Designing a nanobody against RcsB

The target was RcsB from Enterobacteriaceae, with this sequence: MNNMNVIIADDHPIVLFGIRKSLEQIEWVNVVGEFEDSTALINNLPKLDAHVLITDLSMPGDKYGDS

The starting nanobody, numbered sequentially like the target, was: QVQLQESGGGLVQAGGSLTLSCAVSGLTLSRYLMGWFRQAPGKEREFVAAISRSGSNTYYTDSVKGRFTISRDNAKNTVFLQMNSLKPEDTAVYYCAAVRRIGDGGDSDPNEYDYWGQGTQVTVSS

Modelled complex:
């Protein structure tokens, strides 16, 4: 239906926890990935059927940080 | 209560085929990435295959590419592993596993998975 698959990424685990807990309150949102490392994010991005990526612009790494 | 139940294992000669099934209850399968892992005696559990929530994307360890096919039927809450051209090296206990979200370890890291079946033995004789 209208479920939204979301990936969250941040190099600080406590920030990821906070974002995930906030998103879990929204019944139509599915957090499908949670990454601290940008290389792991890029490698796994196509596997998760994600619709939305929420990321910290200052996250260390590579290609996603350019967005 | 979440339950994953593998079936379809057995003894087969090299070159033969088996189909493993994983019947899932207690969760909505379409919300989960599913994987197959295997463990031979004295070895660590190793990644075999994974399939995305929709079934659109599949991933395999190199040693099984072209021989094994993972699939899913979300309406029946079931995951399959078709194993063709079996080799003695494929002998192991096969486990299905489910995860709602993955992190840095990815789909190939058994520590990423939340739910596991009990396993089904596959024995390939030469």
């Amino acid at each position: 239906m209208n479920n939204m698959n979301v990936i969250i990424a941040d190099d600080h685990p406590i920030v990821l926890f906070g974002i995930r807990k906030s998103l879990e309150q929204i019944e139509w949102v599915n957090v499908v990935g949670e990454f601290e490392d940008s290389t792991a994010l890029i490698n796994n991005l196509p596997k998760l059927d994600a619709h939305v990526l929420i990321t910290d612009l200052s996250m260390p790494g590579d290609k996603y940080g350019d967005s | 209560q979440v339950q994953l139940q593998e079936s379809g294992g057995g003894l087969v000669q090299a070159g033969g085929s088996l189909t493993l099934s994983c019947a899932v209850s207690g969760l909505t399968l379409s919300r989960y990435l599913m994987g197959w892992f295997r463990q031979a005696p004295g070895k660590e559990r190793e990644f075999v295959a994974a399939i995305s929530r929709s079934g659109s994307n599949t991933y395999y360890t190199d040693s099984v590419k072209g021989r094994f096919t993972i699939s899913r039927d979300n309406a029946k809450n079931t995951v399959f592993l078709q194993m063709n051209s079996l080799k003695p090296e494929d002998t192991a206990v096969y486990y299905c596993a489910a995860v709602r979200r993955i992190g840095d370890g990815g789909d190939s890291d058994p520590n990423e998975y939340d739910y596991w079946g009990q396993g089904t033995q596959v024995t390939v004789s030469s």

Every structure and effect on binding described here came from computation, not from experiment.

The first design made the substitution R53L in CDR2 of the nanobody. R53 lay against target V32, and its backbone hydrogen-bonded to target D49. Of the starting design and the variant, the better predicted binder was the variant, which became the baseline. Leucine kept both contacts, although nanobody R31 lost a hydrogen bond to target N30. A nonpolar side chain probably suited the neighboring valine better than a charged one.

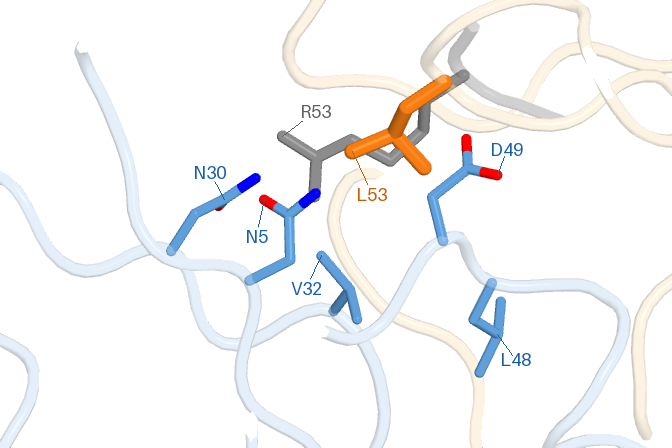
R53L near target V32, L48 and D49, with the old side chain in gray, the new one in orange and target residues in blue. These views use one predicted model apiece and draw its polar contacts as dashes; some don't hold up in repeat predictions, and the text doesn't count them.

Next came I102L in CDR3, where isoleucine made backbone-to-backbone hydrogen bonds with target V32 and E34 and rested on target F35 and L48. Following I102L, RcsB was predicted to be bound better, and the substitution was carried forward. Leucine preserved the hydrogen bonds and traded target F35 for N44, while nanobody L53 now reached target L48. Moving the side-chain branch away from the backbone may have improved the fit.

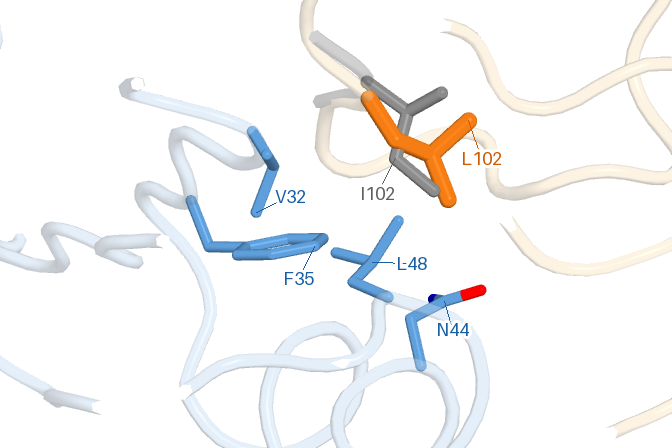
I102L with target V32, F35, N44 and L48.

Another design combined S52Y, D104G and G106R. S52 hydrogen-bonded to target D49, and G106 grazed target N44. D104 lay against target E36, D37 and A40, hydrogen-bonding to the backbone of the first two. The combination greatly weakened the predicted interaction and was dropped. No reliable complex emerged, so the loss could not be assigned to any one substitution.

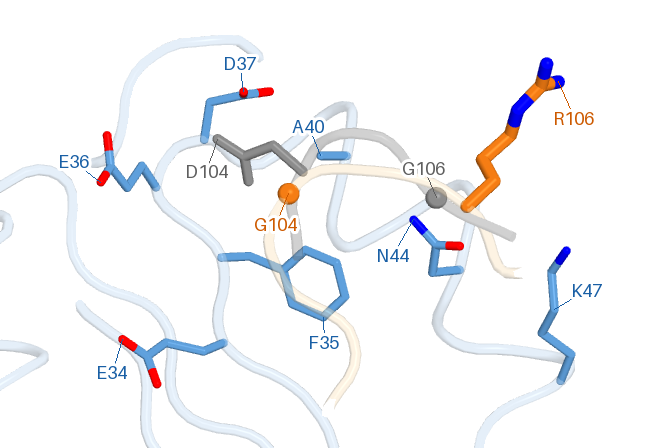
D104G and G106R near target E36, D37, A40 and N44.

R101G, L102F and D104P were tried together in CDR3. R101 touched target R20 and V31 through G33 and formed a salt bridge with target E34; L102 and D104 made the contacts already described. The outcome was a large predicted loss of binding, and the baseline stood. The variant could not be placed with confidence, perhaps because three contacting residues of one loop had changed at once.

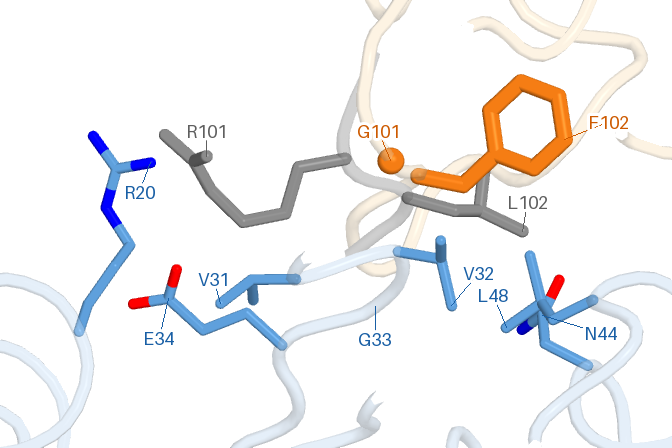
L102F and R101G near target R20, V32, E34 and L48.

L33F enlarged a CDR1 residue that only brushed target K47 and L48. Of the baseline and this variant, the better predicted binder was the baseline. The ring pressed against both target residues, and nanobody R31 and R101 gained hydrogen bonds to the target backbone. However, nanobody L53 lost target L48, R101 lost its bridge to target E34, and L102 lost target N44. In these surroundings, the ring may have disturbed more than it added.

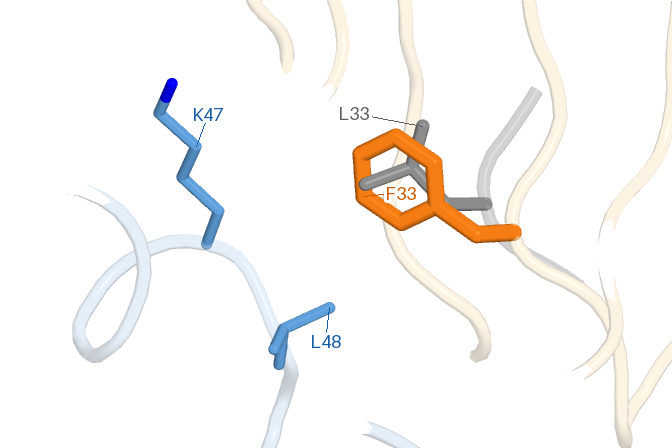
L33F beside target K47 and L48.

L33F was then combined with L53Y and Y59Q. In the baseline, L53 touched target V32 and L48 and bonded through its backbone to target D49, while Y59 lay against target K47. Following these substitutions, RcsB was predicted to be bound better, and all three entered the baseline. F33 rested on target L48, and Q59 retained target K47. Y53 kept the leucine's contacts and added a hydrogen bond to the backbone of target V32. Nanobody R31 and R101 again gained backbone partners, and the same contacts with target E34 and N44 were lost. Since L33F alone had been unfavorable, the gain presumably depended on one or both of its companions.

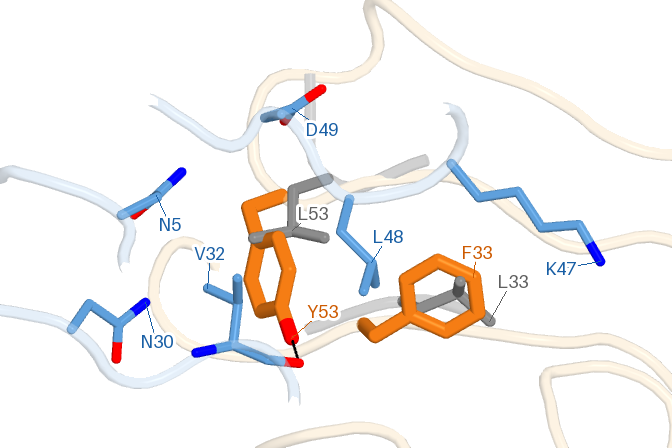
L53Y and L33F near target V32, K47, L48 and D49.

The next design carried S52R, N57H and G106R. S52 and N57 both hydrogen-bonded to target D49, N57 also touched target K47, and G106 lay just within reach of target N44. The set sharply weakened the modelled interaction and was discarded. No dependable binding arrangement was found. Arginine might seem a natural partner for aspartate, but all three replacements were larger, and crowding was a possible cause.

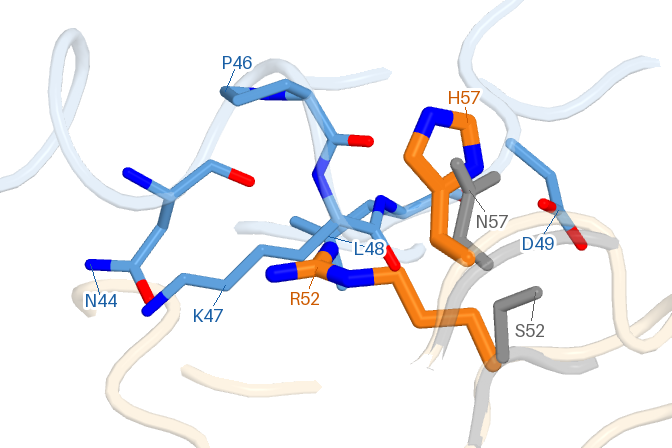
N57H and S52R, laid onto the baseline's pose, near target K47 and D49.

N111D altered a CDR3 residue with no consistent target contact. The outcome was no real change in predicted binding, so N111 stayed. Aspartate made no lasting contact either, and its charge was probably too distant to matter.

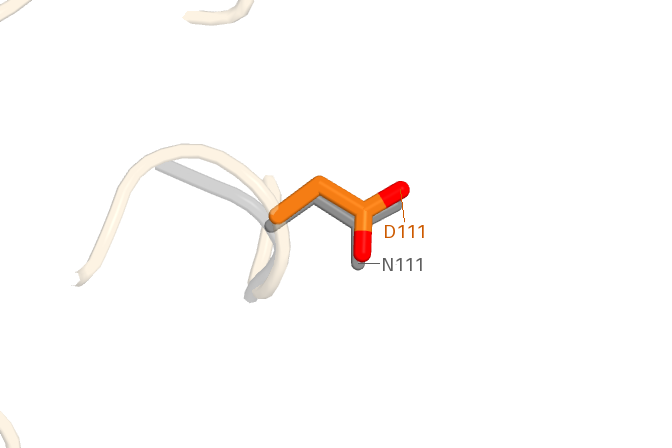
N111D, with no target residue close enough to be drawn.

Q59W replaced the CDR2 glutamine that lay against target K47. Of the two designs, the baseline was expected to bind better, and it was retained. Tryptophan touched target P46 as well as K47, and nanobody F33 also reached that lysine, but nanobody N57 lost hold of it. The bulky ring may have disturbed a useful neighbor.

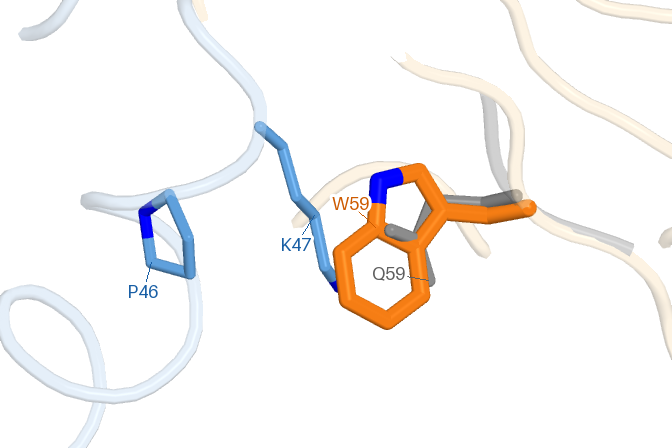
Q59W beside target P46 and K47.

Y53A removed the ring that covered target V32 and L48, at a position that also hydrogen-bonded to target V32 and D49. Following Y53A, RcsB was predicted to be bound far worse, so tyrosine stayed. Alanine made no stable contact, and nanobody S54 lost its backbone bond to target D49. A large side chain here apparently both covered the nonpolar patch and held CDR2 in place.

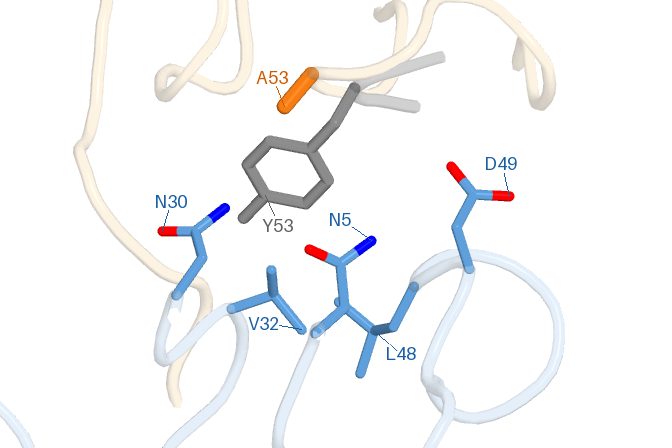
Y53A near target V32, L48 and D49.

F33V, S54A and R100H were introduced together. F33 rested on target L48, S54 bonded to target D49 through both backbone and side chain, and R100 skimmed target N30 through V32. The trio greatly weakened the predicted interaction and was not kept. V33 fell out of contact, A54 retained only its backbone bond, and H100 remained marginal. Nanobody R101 regained its bridge to target E34, but R31, Y53 and R101 each lost a hydrogen bond. Both the missing ring and the missing hydroxyl could have contributed.

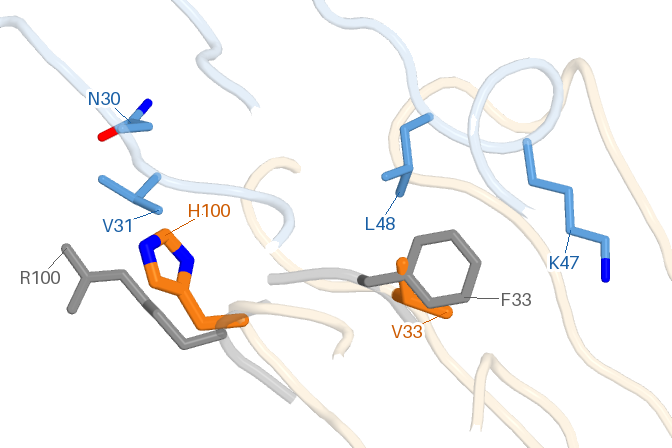
R100H and F33V near target N30, V31, K47 and L48.

A further design combined Q59E, D104Y and D107Y. Q59 and D107 both touched target K47, the aspartate through a salt bridge, while D104 bonded to the backbone of target E36 and D37. The outcome was a large loss of computed binding, leaving the baseline unchanged. No credible complex was obtained. Losing the polar contacts of both aspartates was a plausible, though unisolated, cause.

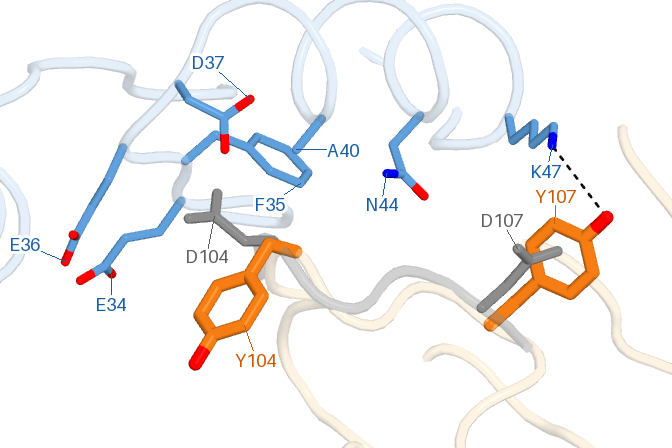
D104Y and D107Y near target E36, D37, A40 and K47.

G106V added a side chain where CDR3 passed lightly over target N44. Of the baseline and the variant, the baseline was by far the better predicted binder and was kept. The variant had no well-defined placement on RcsB. Glycine's sparse contacts did not explain this; the loop may have needed its small size or its access to unusual backbone angles.

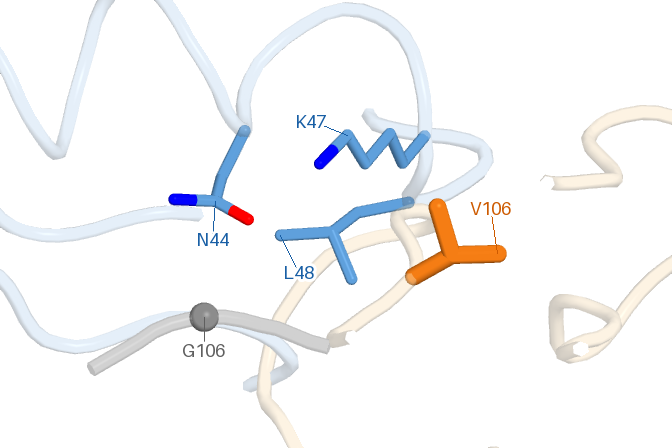
G106V, laid onto the baseline's pose, near target N44, K47 and L48.

L102H, G103L and G106H also changed CDR3. L102 paired with the backbone of target V32 and E34 and touched target L48. Both glycines grazed target N44, and G103 also brushed target E34 and F35. Following these substitutions, RcsB was expected to be bound much worse, and none was adopted. The complex could not be modelled reliably. Given G106V, losing that glycine might have sufficed, so little could be concluded about the other two.

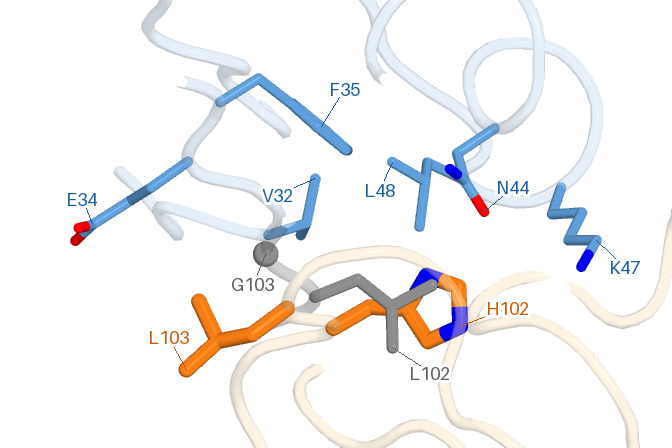
L102H and G103L near target V32, E34, F35 and L48.

D104H replaced the aspartate that touched target A40 and bonded to the backbone of target E36 and D37, despite lying near the like charge of E36. It greatly weakened the predicted interaction and was set aside. Histidine touched target A40 and hydrogen-bonded to D37, and nanobody R31 gained contacts with target N3 and N30, but both backbone bonds disappeared. A short carboxylate can accept hydrogen bonds from backbone amides, which here probably outweighed the repulsion.

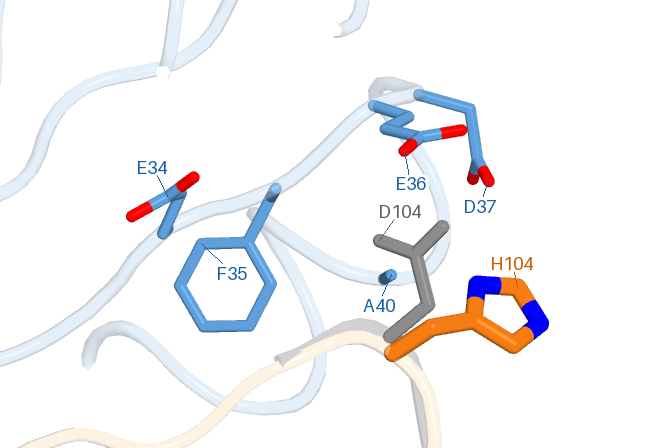
D104H near target E36, D37 and A40.

S52E changed a CDR2 serine that hydrogen-bonded to target D49. The outcome was a large predicted loss of binding, so serine remained. Glutamate placed a negative charge beside that aspartate, and nanobody Y53 and S54 also lost their bonds to it. Repulsion and added bulk probably disrupted the whole cluster.

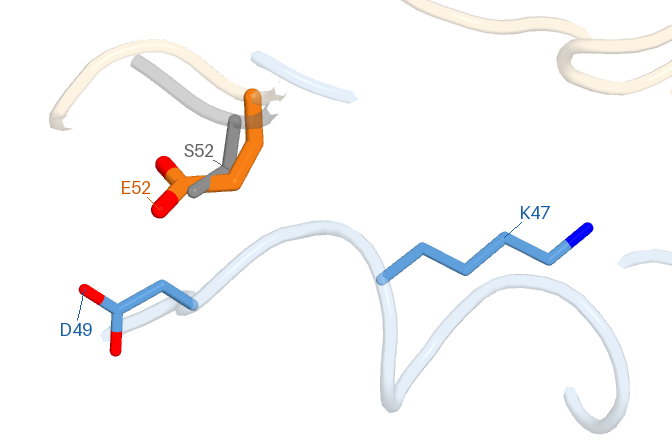
S52E near target K47 and D49.

R101Q neutralized a CDR3 arginine that now formed a salt bridge with target E24, bonded to the backbone of target V31, and touched target R20, V31 and V32. Of the two designs, the better predicted binder was the baseline, which stood. Glutamine touched only target V32 and G33. Arginine's reach and polar contacts apparently more than offset its proximity to the positive target R20.

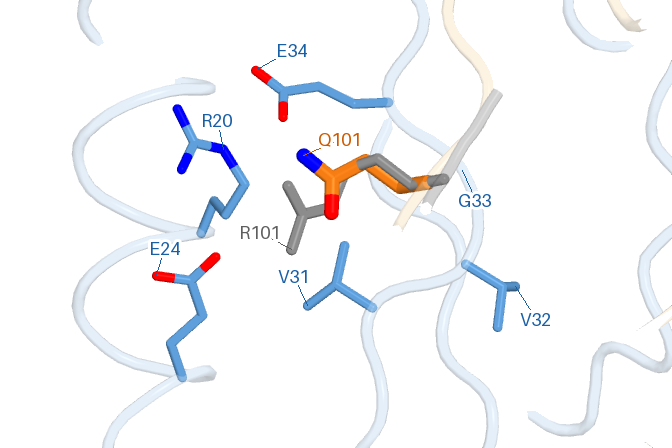
R101Q near target R20, E24, V31 and V32.

F33A removed the CDR1 ring resting on target L48. Following F33A, RcsB was predicted to be bound far worse, and phenylalanine was retained. Alanine had no persistent contact, nanobody R101 lost its bond to target V31, and nanobody D107 no longer lay snugly against target K47. In this baseline, the ring seemed to support CDR3 as well as touching the target.

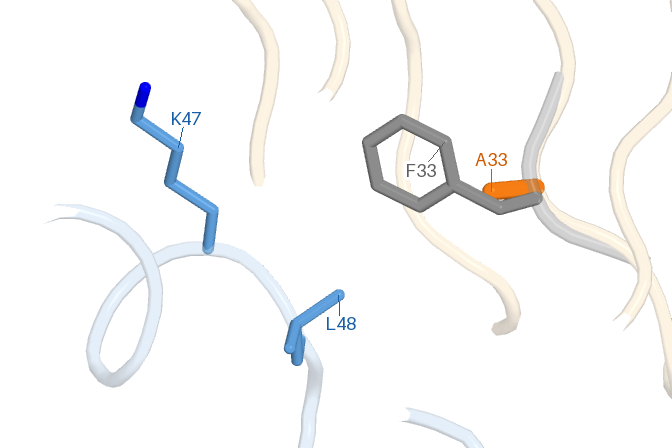
F33A beside target K47 and L48.

G103F, G106L and D107E replaced the two glycines that skimmed target N44 and the aspartate bridged to target K47. Together they severely weakened the modelled interaction and were not adopted. No trustworthy complex resulted. As in every other design that replaced G106, losing that glycine was a likely contributor, and the effect of lengthening the acid remained unknown.

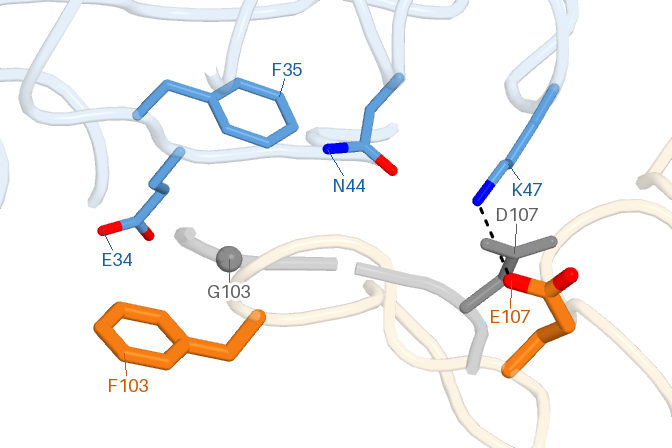
G103F and D107E near target E34, F35, N44 and K47.

The best design overall carried L33F, R53Y, Y59Q and I102L. Its interface was modelled with confidence, and it was predicted to bind far better than the starting nanobody. Its sequence was: QVQLQESGGGLVQAGGSLTLSCAVSGLTLSRYFMGWFRQAPGKEREFVAAISYSGSNTQYTDSVKGRFTISRDNAKNTVFLQMNSLKPEDTAVYYCAAVRRLGDGGDSDPNEYDYWGQGTQVTVSS

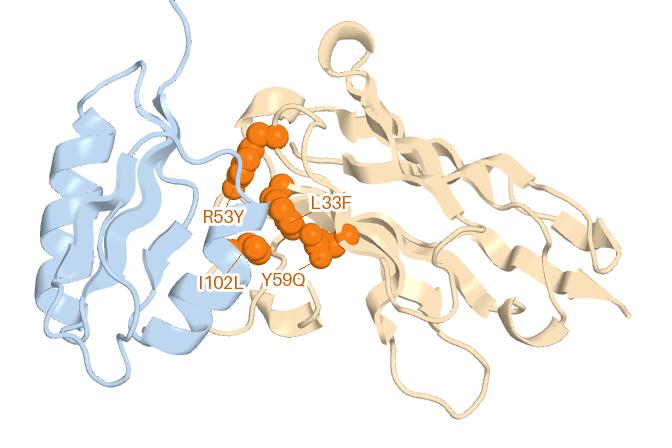
The final complex, with RcsB in pale blue, the nanobody in pale orange and the side chains that differ from the start as orange spheres.

The predictions favored a binder that covered target V32 and L48 with substantial side chains: tyrosine at nanobody position 53, leucine at 102 and, in the company of Y53 and Q59, phenylalanine at 33. Around target D49, they favored the small, neutral hydrogen-bond donors of CDR2, namely S52, S54, S56 and N57. In CDR3, they favored backbone pairing of position 102 with target V32 and E34, arginine at 101 reaching target E24, aspartate at 104 against the backbone of target E36 and D37, and glycine at 106. Nanobody D107 and Q59 flanked target K47, although D107 was never changed alone. The predictions disfavored an acid beside target D49, alanine at nanobody position 33 or 53, tryptophan at 59, and replacing R101, D104 or G106.